Target, a peptidoglycan binding-like domain-containing protein from Flavonifractor: MYDWTPIPPGGRSAALQPAQAMFLELSQVLNGPQPGPVDGRHSGTSIQNVLWLQRMLGQAQTGVLDGPLFFRLAHLHRLCRRCGGT

Starting minibinder: SELLRRAAEAVRAGDREEAKRLALEIAKREMKRLGIPIPEDPELLNMLAGFLVDALDEGELSEEEALELLNEAIAVAPNLQEEMRKKRAQ

A model of the two together, with the target as the first chain:
Amino acid sequence: MYDWTPIPPGGRSAALQPAQAMFLELSQVLNGPQPGPVDGRHSGTSIQNVLWLQRMLGQAQTGVLDGPLFFRLAHLHRLCRRCGGT
Amino acid sequence: SELLRRAAEAVRAGDREEAKRLALEIAKREMKRLGIPIPEDPELLNMLAGFLVDALDEGELSEEEALELLNEAIAVAPNLQEEMRKKRAQ
């Protein structure tokens, strides 16, 4: 897997925007994720959504979005689209 | 592991039907191994099989890594279904 710079709580990165977009879509079909801005700022709802994802996966709830966690988010998003597609 | 290797080979060959068939069998065996009841509704099982096929299609994952992702999905699947149910009830 290609290395990915971790985004800690309070961080800022354009790479967060795809994750924020995925959480926004997930919030439409799942109860836990919440809608938030897609702005690359890892604060507020962005942190809460990462904590939710870590909790869902049984991982340490650090709030840090790293490459492995982003990969798992992408696959969960894909899984839910197969279910919610119509 | 023999099913997993064959599923990975089917993915690389572009044989989507065979990959899906094997992935369904793998998901059933992993749910049984983990003590999670196989649901009567095939929707969840089909979701999990598609998830494994996607993981194998990544190209950068070993077969073990793909299986680990499937097992994580199986472990969260009841919670995922409940999340969807709660959302639909709103």
């Amino acid at each position: 897997m290609y290395d990915w710079t971790p985004i800690p709580p309070g961080g800022r990165s354009a790479a967060l925007q795809p994750a924020q977009a995925m959480f926004l879509e997930l919030s439409q079909v799942l109860n836990g994720p919440q809608p938030g801005p897609v702005d690359g700022r890892h604060s507020g709802t962005s942190i809460q959504n990462v904590l939710w994802l870590q909790r869902m996966l049984g991982q340490a709830q650090t709030g840090v979005l790293d490459g492995p966690l982003f990969f798992r988010l992408a696959h969960l998003h894909r899984l839910c689209r197969r279910c919610g597609g119509t | 592991s023999e099913l997993l290797r064959r599923a990975a080979e089917a993915v690389r060959a572009g044989d989507r039907e065979e990959a899906k068939r094997l992935a369904l069998e793998i998901a059933k065996r992993e749910m049984k191994r983990l003590g999670i009841p196989i649901p009567e509704d095939p929707e969840l099982l089909n979701m999990l099989a598609g998830f494994l096929v996607d993981a194998l299609d990544e190209g950068e994952l070993s077969e073990e890594e793909a299986l680990e992702l499937l097992n994580e999905a199986i472990a969260v699947a009841p919670n995922l279904q409940e999340e969807m149910r709660k959302k639909r009830a709103q």

All structures and binding effects described here come from computational prediction, not from measurement.

## Variant 1

F51->R + V76->G is predicted to destabilize the complex. In the parent, the starting design, binder F51 lies against target H75 and L79, and binder V76 against target M56. The variant has no reliably modelled binding mode. Arginine brings a charge to a partly nonpolar patch, and glycine removes a side chain and tends to loosen helices, so either substitution could be responsible.

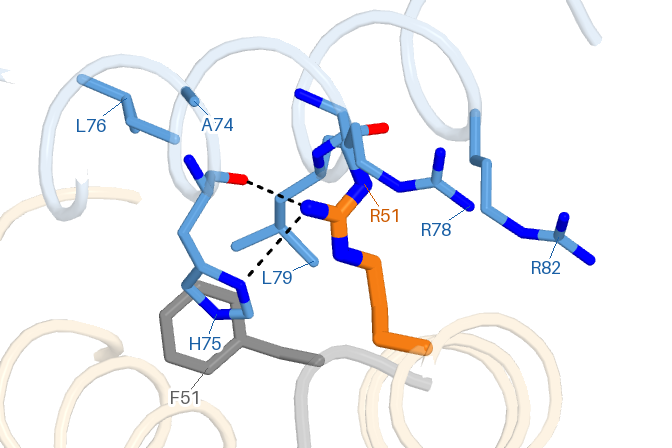
F51->R near target H75, R78, L79 and R82, with the old side chain in gray, the new one in orange and target residues in blue. These views use one predicted model apiece and draw its polar contacts as dashes; the text goes by what most predictions agree on, which may be fewer bonds.

## Variant 2

With L61->Y + E72->P, predicted binding is weaker. The parent's loop residue L61 rests on target F71, while its E72, in helix 4, lies along target R72 and forms a salt bridge with it. The variant cannot be placed on the target with confidence. Proline removes the charge and may distort the helix, although a contribution from the tyrosine cannot be excluded.

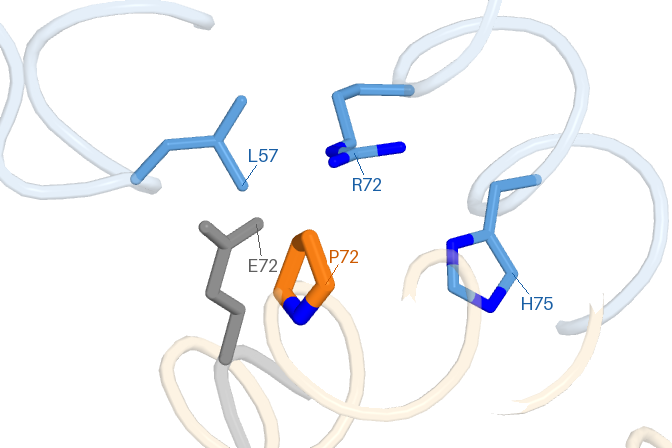
E72->P with target L57, R72 and H75.

## Variant 3

E58->I leaves predicted affinity about the same. Binder E58, in helix 3, contacts target F71 and H75 and hydrogen-bonds to the histidine, whereas isoleucine only grazes target H75 and R78. Binder M84 also loses its contact with target L30. The original glutamate contacts therefore appear dispensable, and the parent is retained.

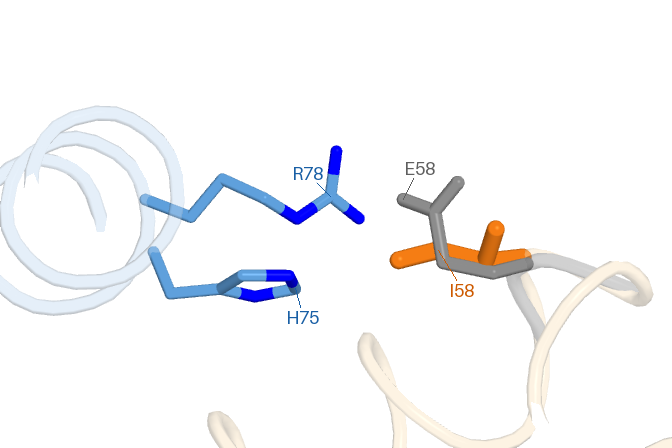
E58->I with target H75 and R78, the old binder superimposed on the new pose.

## Variant 4

For L80->Q, the predicted effect is negative. Binder L80 projects from helix 4 into a hydrophobic cluster formed by target L30, M56, L76, L79 and C80. With glutamine there, the position of the binder becomes uncertain. A polar amide is probably a poor fit among side chains that offer it few hydrogen-bonding partners.

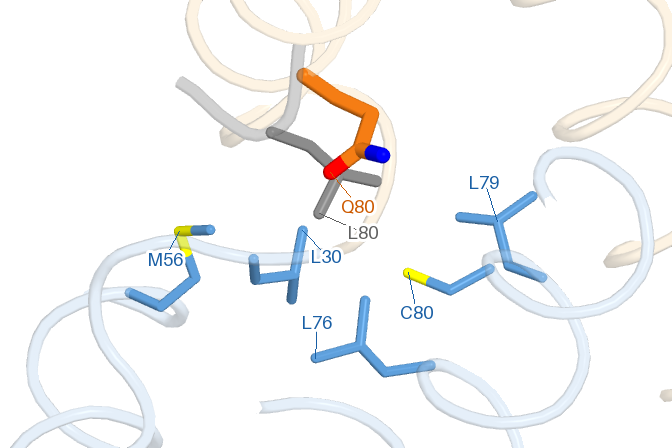
L80->Q among target L30, M56, L76, L79 and C80, the variant superimposed on the earlier design's pose.

## Variant 5

Predicted binding is essentially unchanged by E43->F + M84->I. Phenylalanine at binder position 43, in helix 3, turns a marginal contact with target C83 into a closer one. In helix 4, M84 reaches target L30, C80 and C83, but the shorter isoleucine keeps only L30, and binder L80 loses target C80. The gain and the losses may offset each other. Neither substitution is kept.

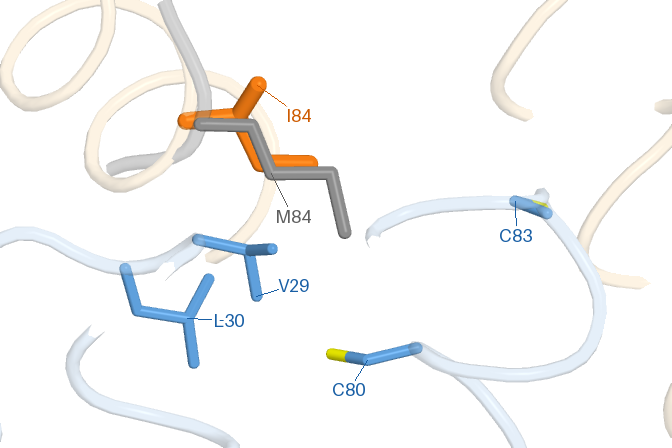
M84->I with target V29, L30, C80 and C83.

## Variant 6

E72->Y lowers predicted affinity. A bulky, neutral ring replaces the binder glutamate that pairs with target R72, and no dependable arrangement of the complex emerges. Since this is the only substitution, position 72 evidently matters in this parent. The cause could be the lost salt bridge, the added bulk or both.

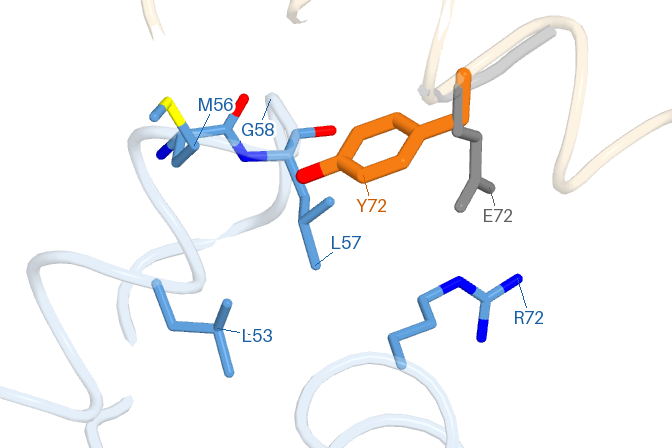
E72->Y with target M56, L57 and R72, the variant superimposed on the earlier design's pose.

## Variant 7

I38->M + E58->D is predicted to stabilize the complex substantially. Binder position 38 lies in a loop and has no lasting contact with the target as either residue. At position 58, the shorter aspartate trades the contacts with target F71 and H75 for a salt bridge with target R78. Elsewhere, binder E83 gains a hydrogen bond to target W52, and binder M84 loses target L30.

The new charge pair is a plausible source of the gain, and one that isoleucine could not provide in variant 3, but the two substitutions are not separated. This variant becomes the parent.

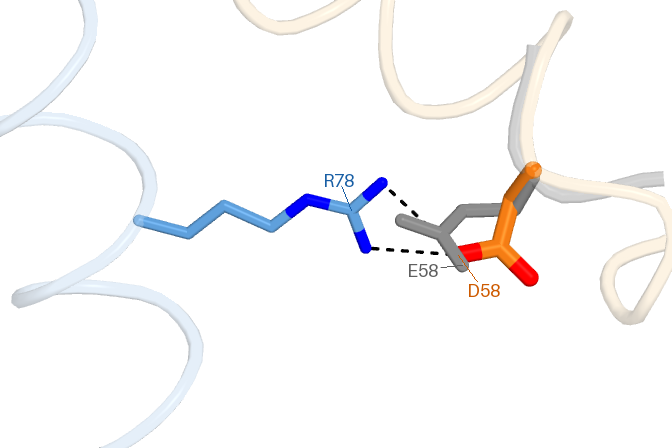
E58->D with target R78, the old binder superimposed on the new pose.

## Variant 8

Predicted binding is much weaker with E9->K + M38->I + D54->T. Binder positions 9, in helix 1, and 38 make no regular contact with the target in the parent. Binder D54, in helix 3, forms a salt bridge with target R82 and a backbone hydrogen bond with target R78. The variant yields no trustworthy model of the complex. Loss of the acid beside these arginines is the most direct explanation, though the charge reversal at 9 and the return to isoleucine at 38 may contribute.

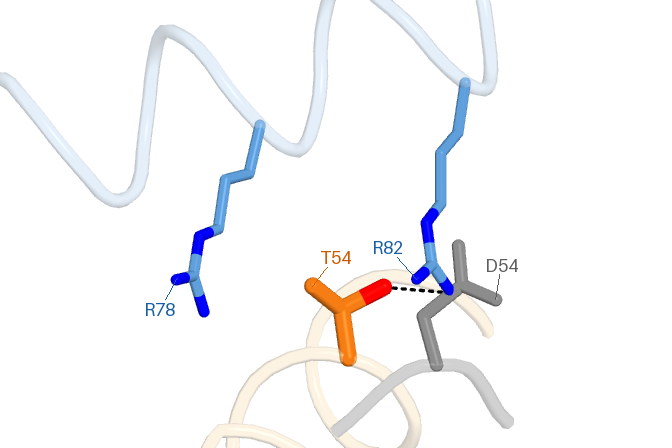
D54->T with target R78 and R82.

## Variant 9

L61->E raises predicted affinity considerably. In the current parent, this binder loop position no longer rests on target F71, and the glutamate finds no consistent partner either. The contacts do not explain the gain. Glutamate may suit an exposed loop better than leucine, or its charge may complement the arginine-bearing target surface from a distance. The substitution is carried forward in the new parent.

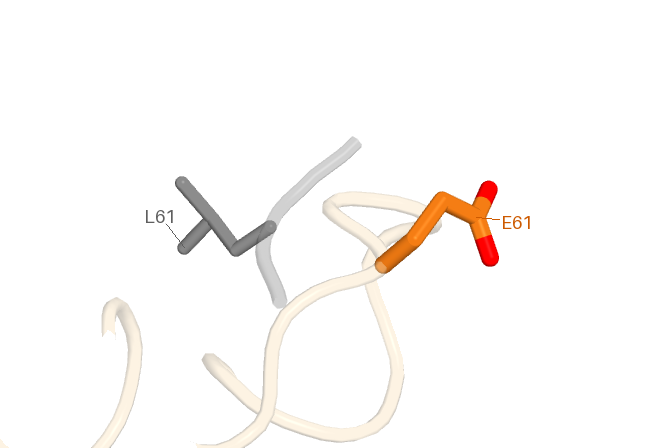
L61->E, with the old binder superimposed on the new pose and no target residue near enough to be drawn.

## Variant 10

A27->V has no appreciable predicted effect. Position 27 is in binder helix 2, and neither alanine nor valine engages the target. A contact appears elsewhere, between binder L48 and target L79, without a clear benefit. The parent stays as it is.

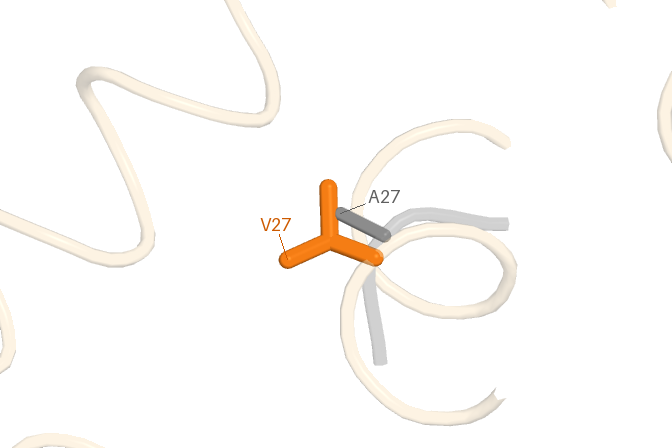
A27->V, with no target residue near enough to be drawn.

## Variant 11

D58->N + E72->D + K86->F is predicted to destabilize the complex severely. In this parent, binder D58 is only loosely associated with target R78, binder E72 forms its salt bridge with target R72, and binder K86 lies against target N31. How the variant would sit on the target is unresolved. It neutralizes one acid, shortens another and sets an aromatic ring beside a polar loop residue, and any of these could account for the decline.

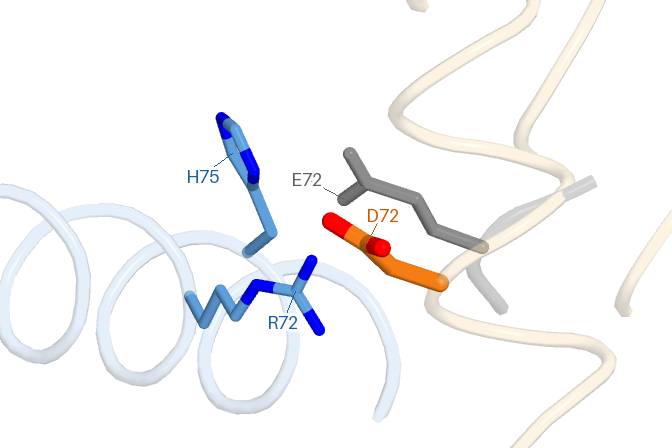
E72->D with target R72 and H75.

## Variant 12

With L69->I + A73->M, predicted affinity stays close to that of the parent. Both positions are in binder helix 4. Isoleucine preserves the contact with target H75, while methionine reaches target H75, L76 and L79, where alanine only brushed L79. Binder L48 also gains target L79.

Against this, binder L80 loses target L79 and C80, and binder E72 no longer lies closely along target R72. The longer side chain seems to redistribute the packing more than add to it. The pair is not adopted at this step.

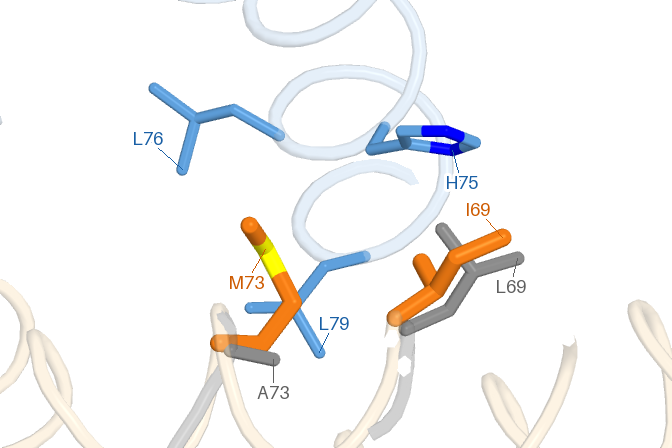
L69->I + A73->M with target H75, L76 and L79.

## Variant 13

The predicted effect of L24->I + K28->E + M38->P is strongly negative. None of these binder positions, two in helix 2 and one in a loop, has a persistent target contact before or after substitution. The only interface loss is between binder M47 and target C80, which seems too little to explain the result. An indirect effect on the binder's shape or charge is possible, for example through proline restricting the loop.

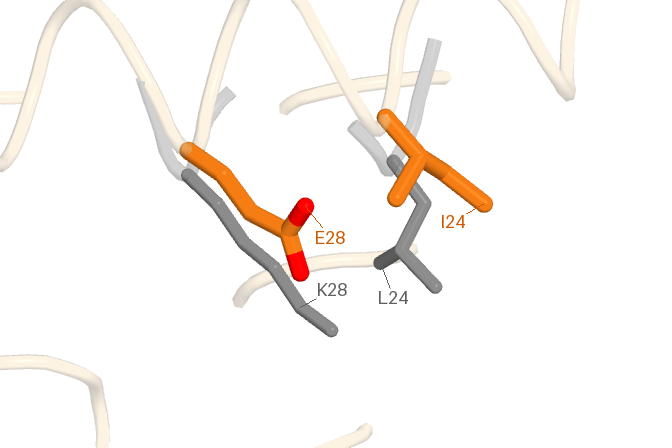
L24->I + K28->E, with no target residue near enough to be drawn.

## Variant 14

I36->E + M47->I + E83->Y gives far lower predicted affinity. Binder loop position 36 stays clear of the target. In helix 3, M47 lies against target L79, C80 and C83, whereas isoleucine meets R82 and C83. Binder E83, in helix 4, contacts target L30 and W52 and hydrogen-bonds to W52 and the backbone of N31 and G32. Tyrosine has none of these interactions and lies against target V29, C83 and G84.

The binder shifts as a whole. Its E61, E72 and V76 gain target F71, L57 and L30, respectively, while its F51 loses target R78 and its N79 and L80 lose target M56. Loss of the E83 hydrogen bonds may release the binder from its position, although the substitution is not tested alone.

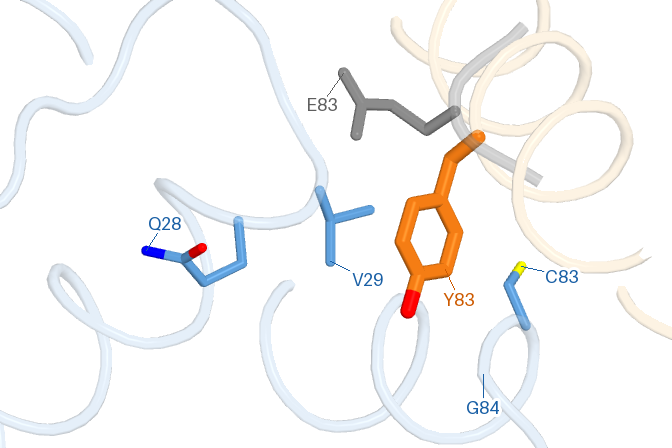
E83->Y with target Q28, V29, C83 and G84, the old binder superimposed on the new pose.

## Variant 15

Predicted binding is stronger with A55->L + L69->I + A73->M. As in variant 12, binder I69 retains target H75, and binder M73 spans target H75, L76 and L79. Binder L55, in helix 3, makes only the same glancing contact with target R78 as alanine. Binder L48 gains target L79 and binder V76 gains target M56, while binder K20 comes near the similarly charged target R82. Close contacts are lost from binder M47, E72 and L80 to target C80, R72 and L79, respectively.

Only A55->L distinguishes this variant from variant 12, so it supplies the improvement in this background. Its own target contact does not show why; leucine may instead adjust how the binder's helices fit together. All three substitutions pass into the new parent.

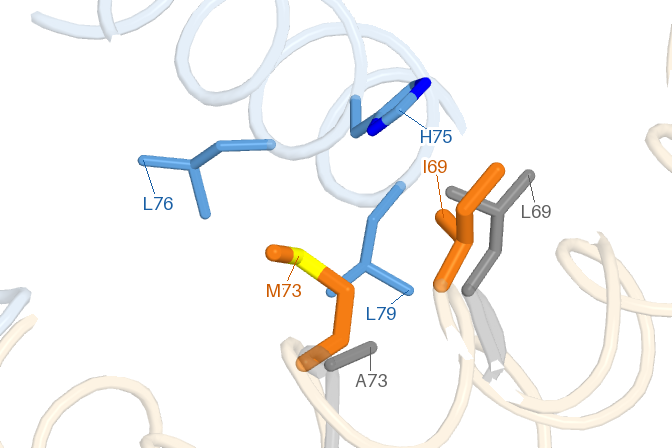
L69->I + A73->M with target H75, L76 and L79.

## Variant 16

E43->I + E83->Y + M84->F is predicted to destabilize the complex markedly. Isoleucine forfeits the hydrogen bond from binder E43 to the backbone of target G84. Tyrosine at binder position 83 stays against target L30, W52 and M56 and keeps the main-chain bond with N31, but lacks the glutamate's other hydrogen bonds to target N31, G32 and W52. Binder F84 sits more firmly on target L30 and C83 than methionine does.

Binder N79 and R85 gain hydrogen bonds to the target backbone, while binder K86 loses target N31 and binder K87 loses its bond to target S27. Together with variant 14, this suggests that aromatic packing does not replace the polar interactions of E83, though other substitutions accompany it both times.

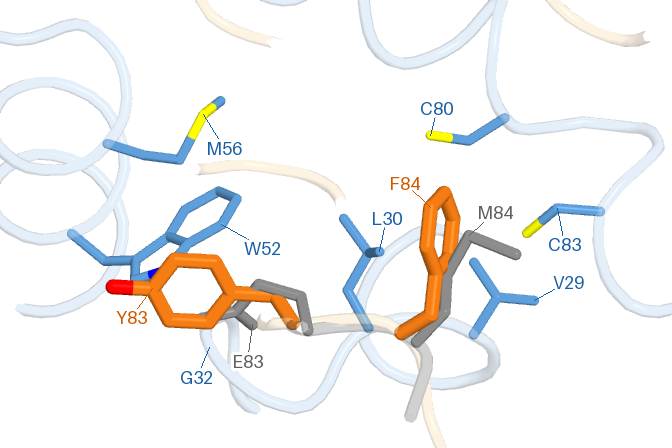
E83->Y + M84->F with target L30, G32, W52, M56 and C83.

## Variant 17

For M47->I + K86->E, predicted affinity is lower. Both binder positions keep their partners: target L79, R82 and C83 for 47, and target N31 for 86. Binder M84 gains target C83, but binder L48 loses target L79 and binder V76 loses target L57. The branched isoleucine may disturb neighboring packing, or the charge reversal may be unfavorable; the contacts do not distinguish these possibilities.

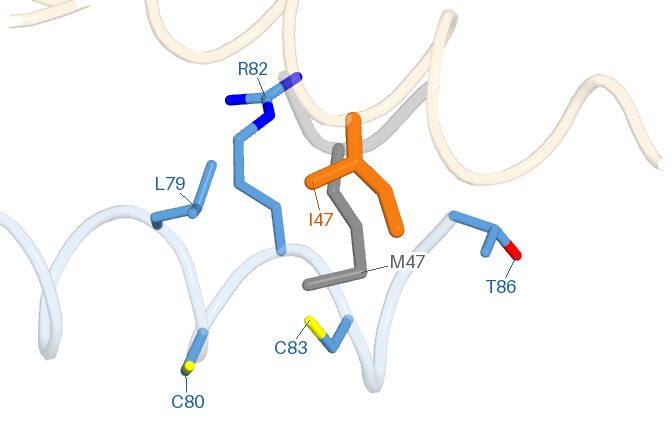
M47->I with target L79, C80, R82 and C83.

## Variant 18

L48->W + E83->S weakens predicted binding. Tryptophan at binder position 48, in helix 3, contacts target L79 just as leucine does. Serine at 83 retains hydrogen bonds with the backbone of target N31, but loses those to G32 and W52 along with the packing against L30, W52 and M56. Binder L55 gains target R78, L80 gains target L79 and M84 gains target L30, without making up the difference. Serine is probably too short to do the work of glutamate, although the larger ring at 48 may also carry a cost.

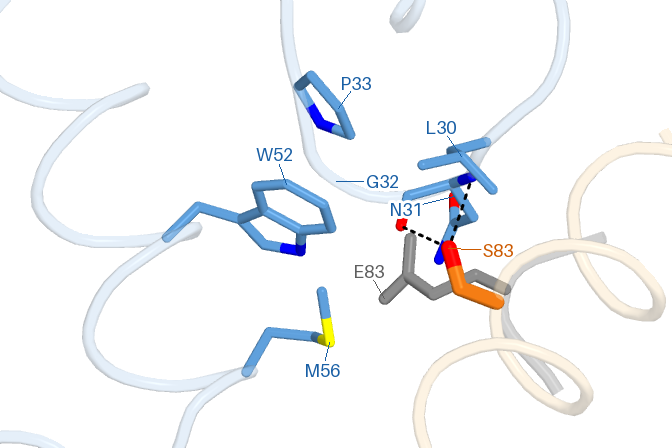
E83->S with target L30, N31, G32, W52 and M56.

## Variant 19

E43->Y + L48->Q + E72->S has a large negative predicted effect. Binder Y43 lies against target C83 and hydrogen-bonds to the backbone of R82 and C83, replacing the glutamate's bond to G84. Binder Q48 keeps little of the leucine's contact with target L79, and binder position 72 is only marginally in touch with target R72 as either residue. Binder K20 moves away from target R82. Reduced hydrophobic cover of target L79 and the removal of two negative charges are both plausible causes.

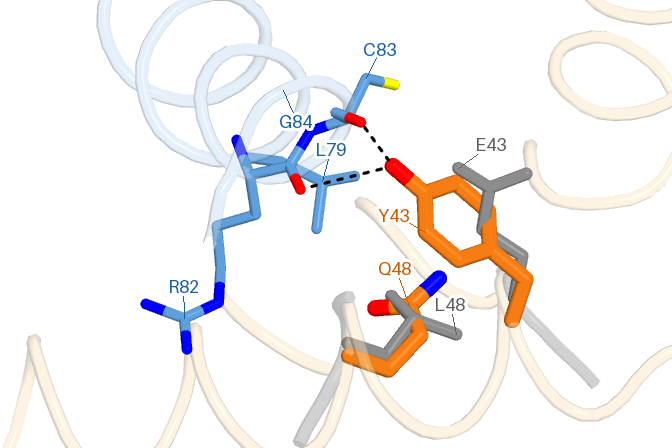
E43->Y + L48->Q with target L79, R82, C83 and G84.

## Final design and target preferences

Variant 15 is the best design overall, with a confidently modelled interface and much stronger predicted binding than the starting minibinder. It carries I38->M + A55->L + E58->D + L61->E + L69->I + A73->M.

Final sequence: SELLRRAAEAVRAGDREEAKRLALEIAKREMKRLGIPMPEDPELLNMLAGFLVDLLDDGEESEEEALEILNEMIAVAPNLQEEMRKKRAQ

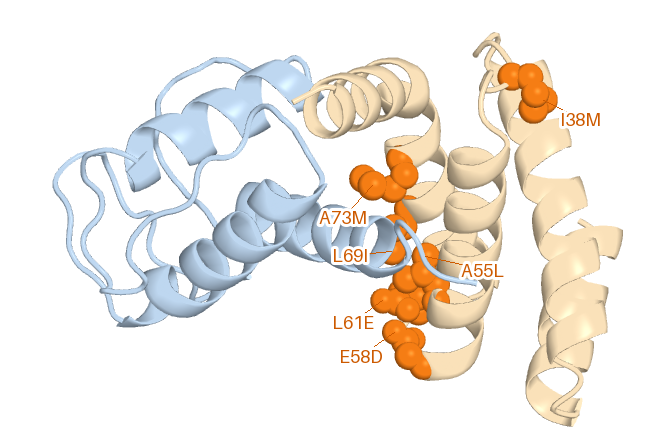
The whole final complex, with the target in pale blue, the binder in pale orange and side chains that differ from the start as orange spheres.

The predictions favor hydrophobic side chains from binder helices 3 and 4 over the target's nonpolar surface. Binder L80 meets target L30, M56 and L76, and V76 meets target M56 and L57, while binder M47, L48, F51 and M73 surround target L79. The evidence is clearest for position 80, where a polar substitution alone lowers predicted affinity. Extra hydrophobic contact, as with M73, does not by itself ensure a gain.

Around this core, the predictions favor acidic residues. Binder D54 pairs with target R82 and D58 with target R78. Binder E83 combines length with hydrogen bonding to target W52 and the N31 and G32 backbone, with binder K86, K87 and Q90 also meeting target N31. Glutamate is the best-supported choice at binder position 72, although its contact with target R72 is slight in the final design. Binder E61 and, alongside I69 and M73, L55 improve predicted binding with little or no direct contact.

The changes to avoid are polar or charged residues in the hydrophobic core, glycine or proline within helix 4, removal of the acid at 54, and tyrosine or serine at 83. Most of these appear only in combination with other substitutions, so their individual costs remain inferences.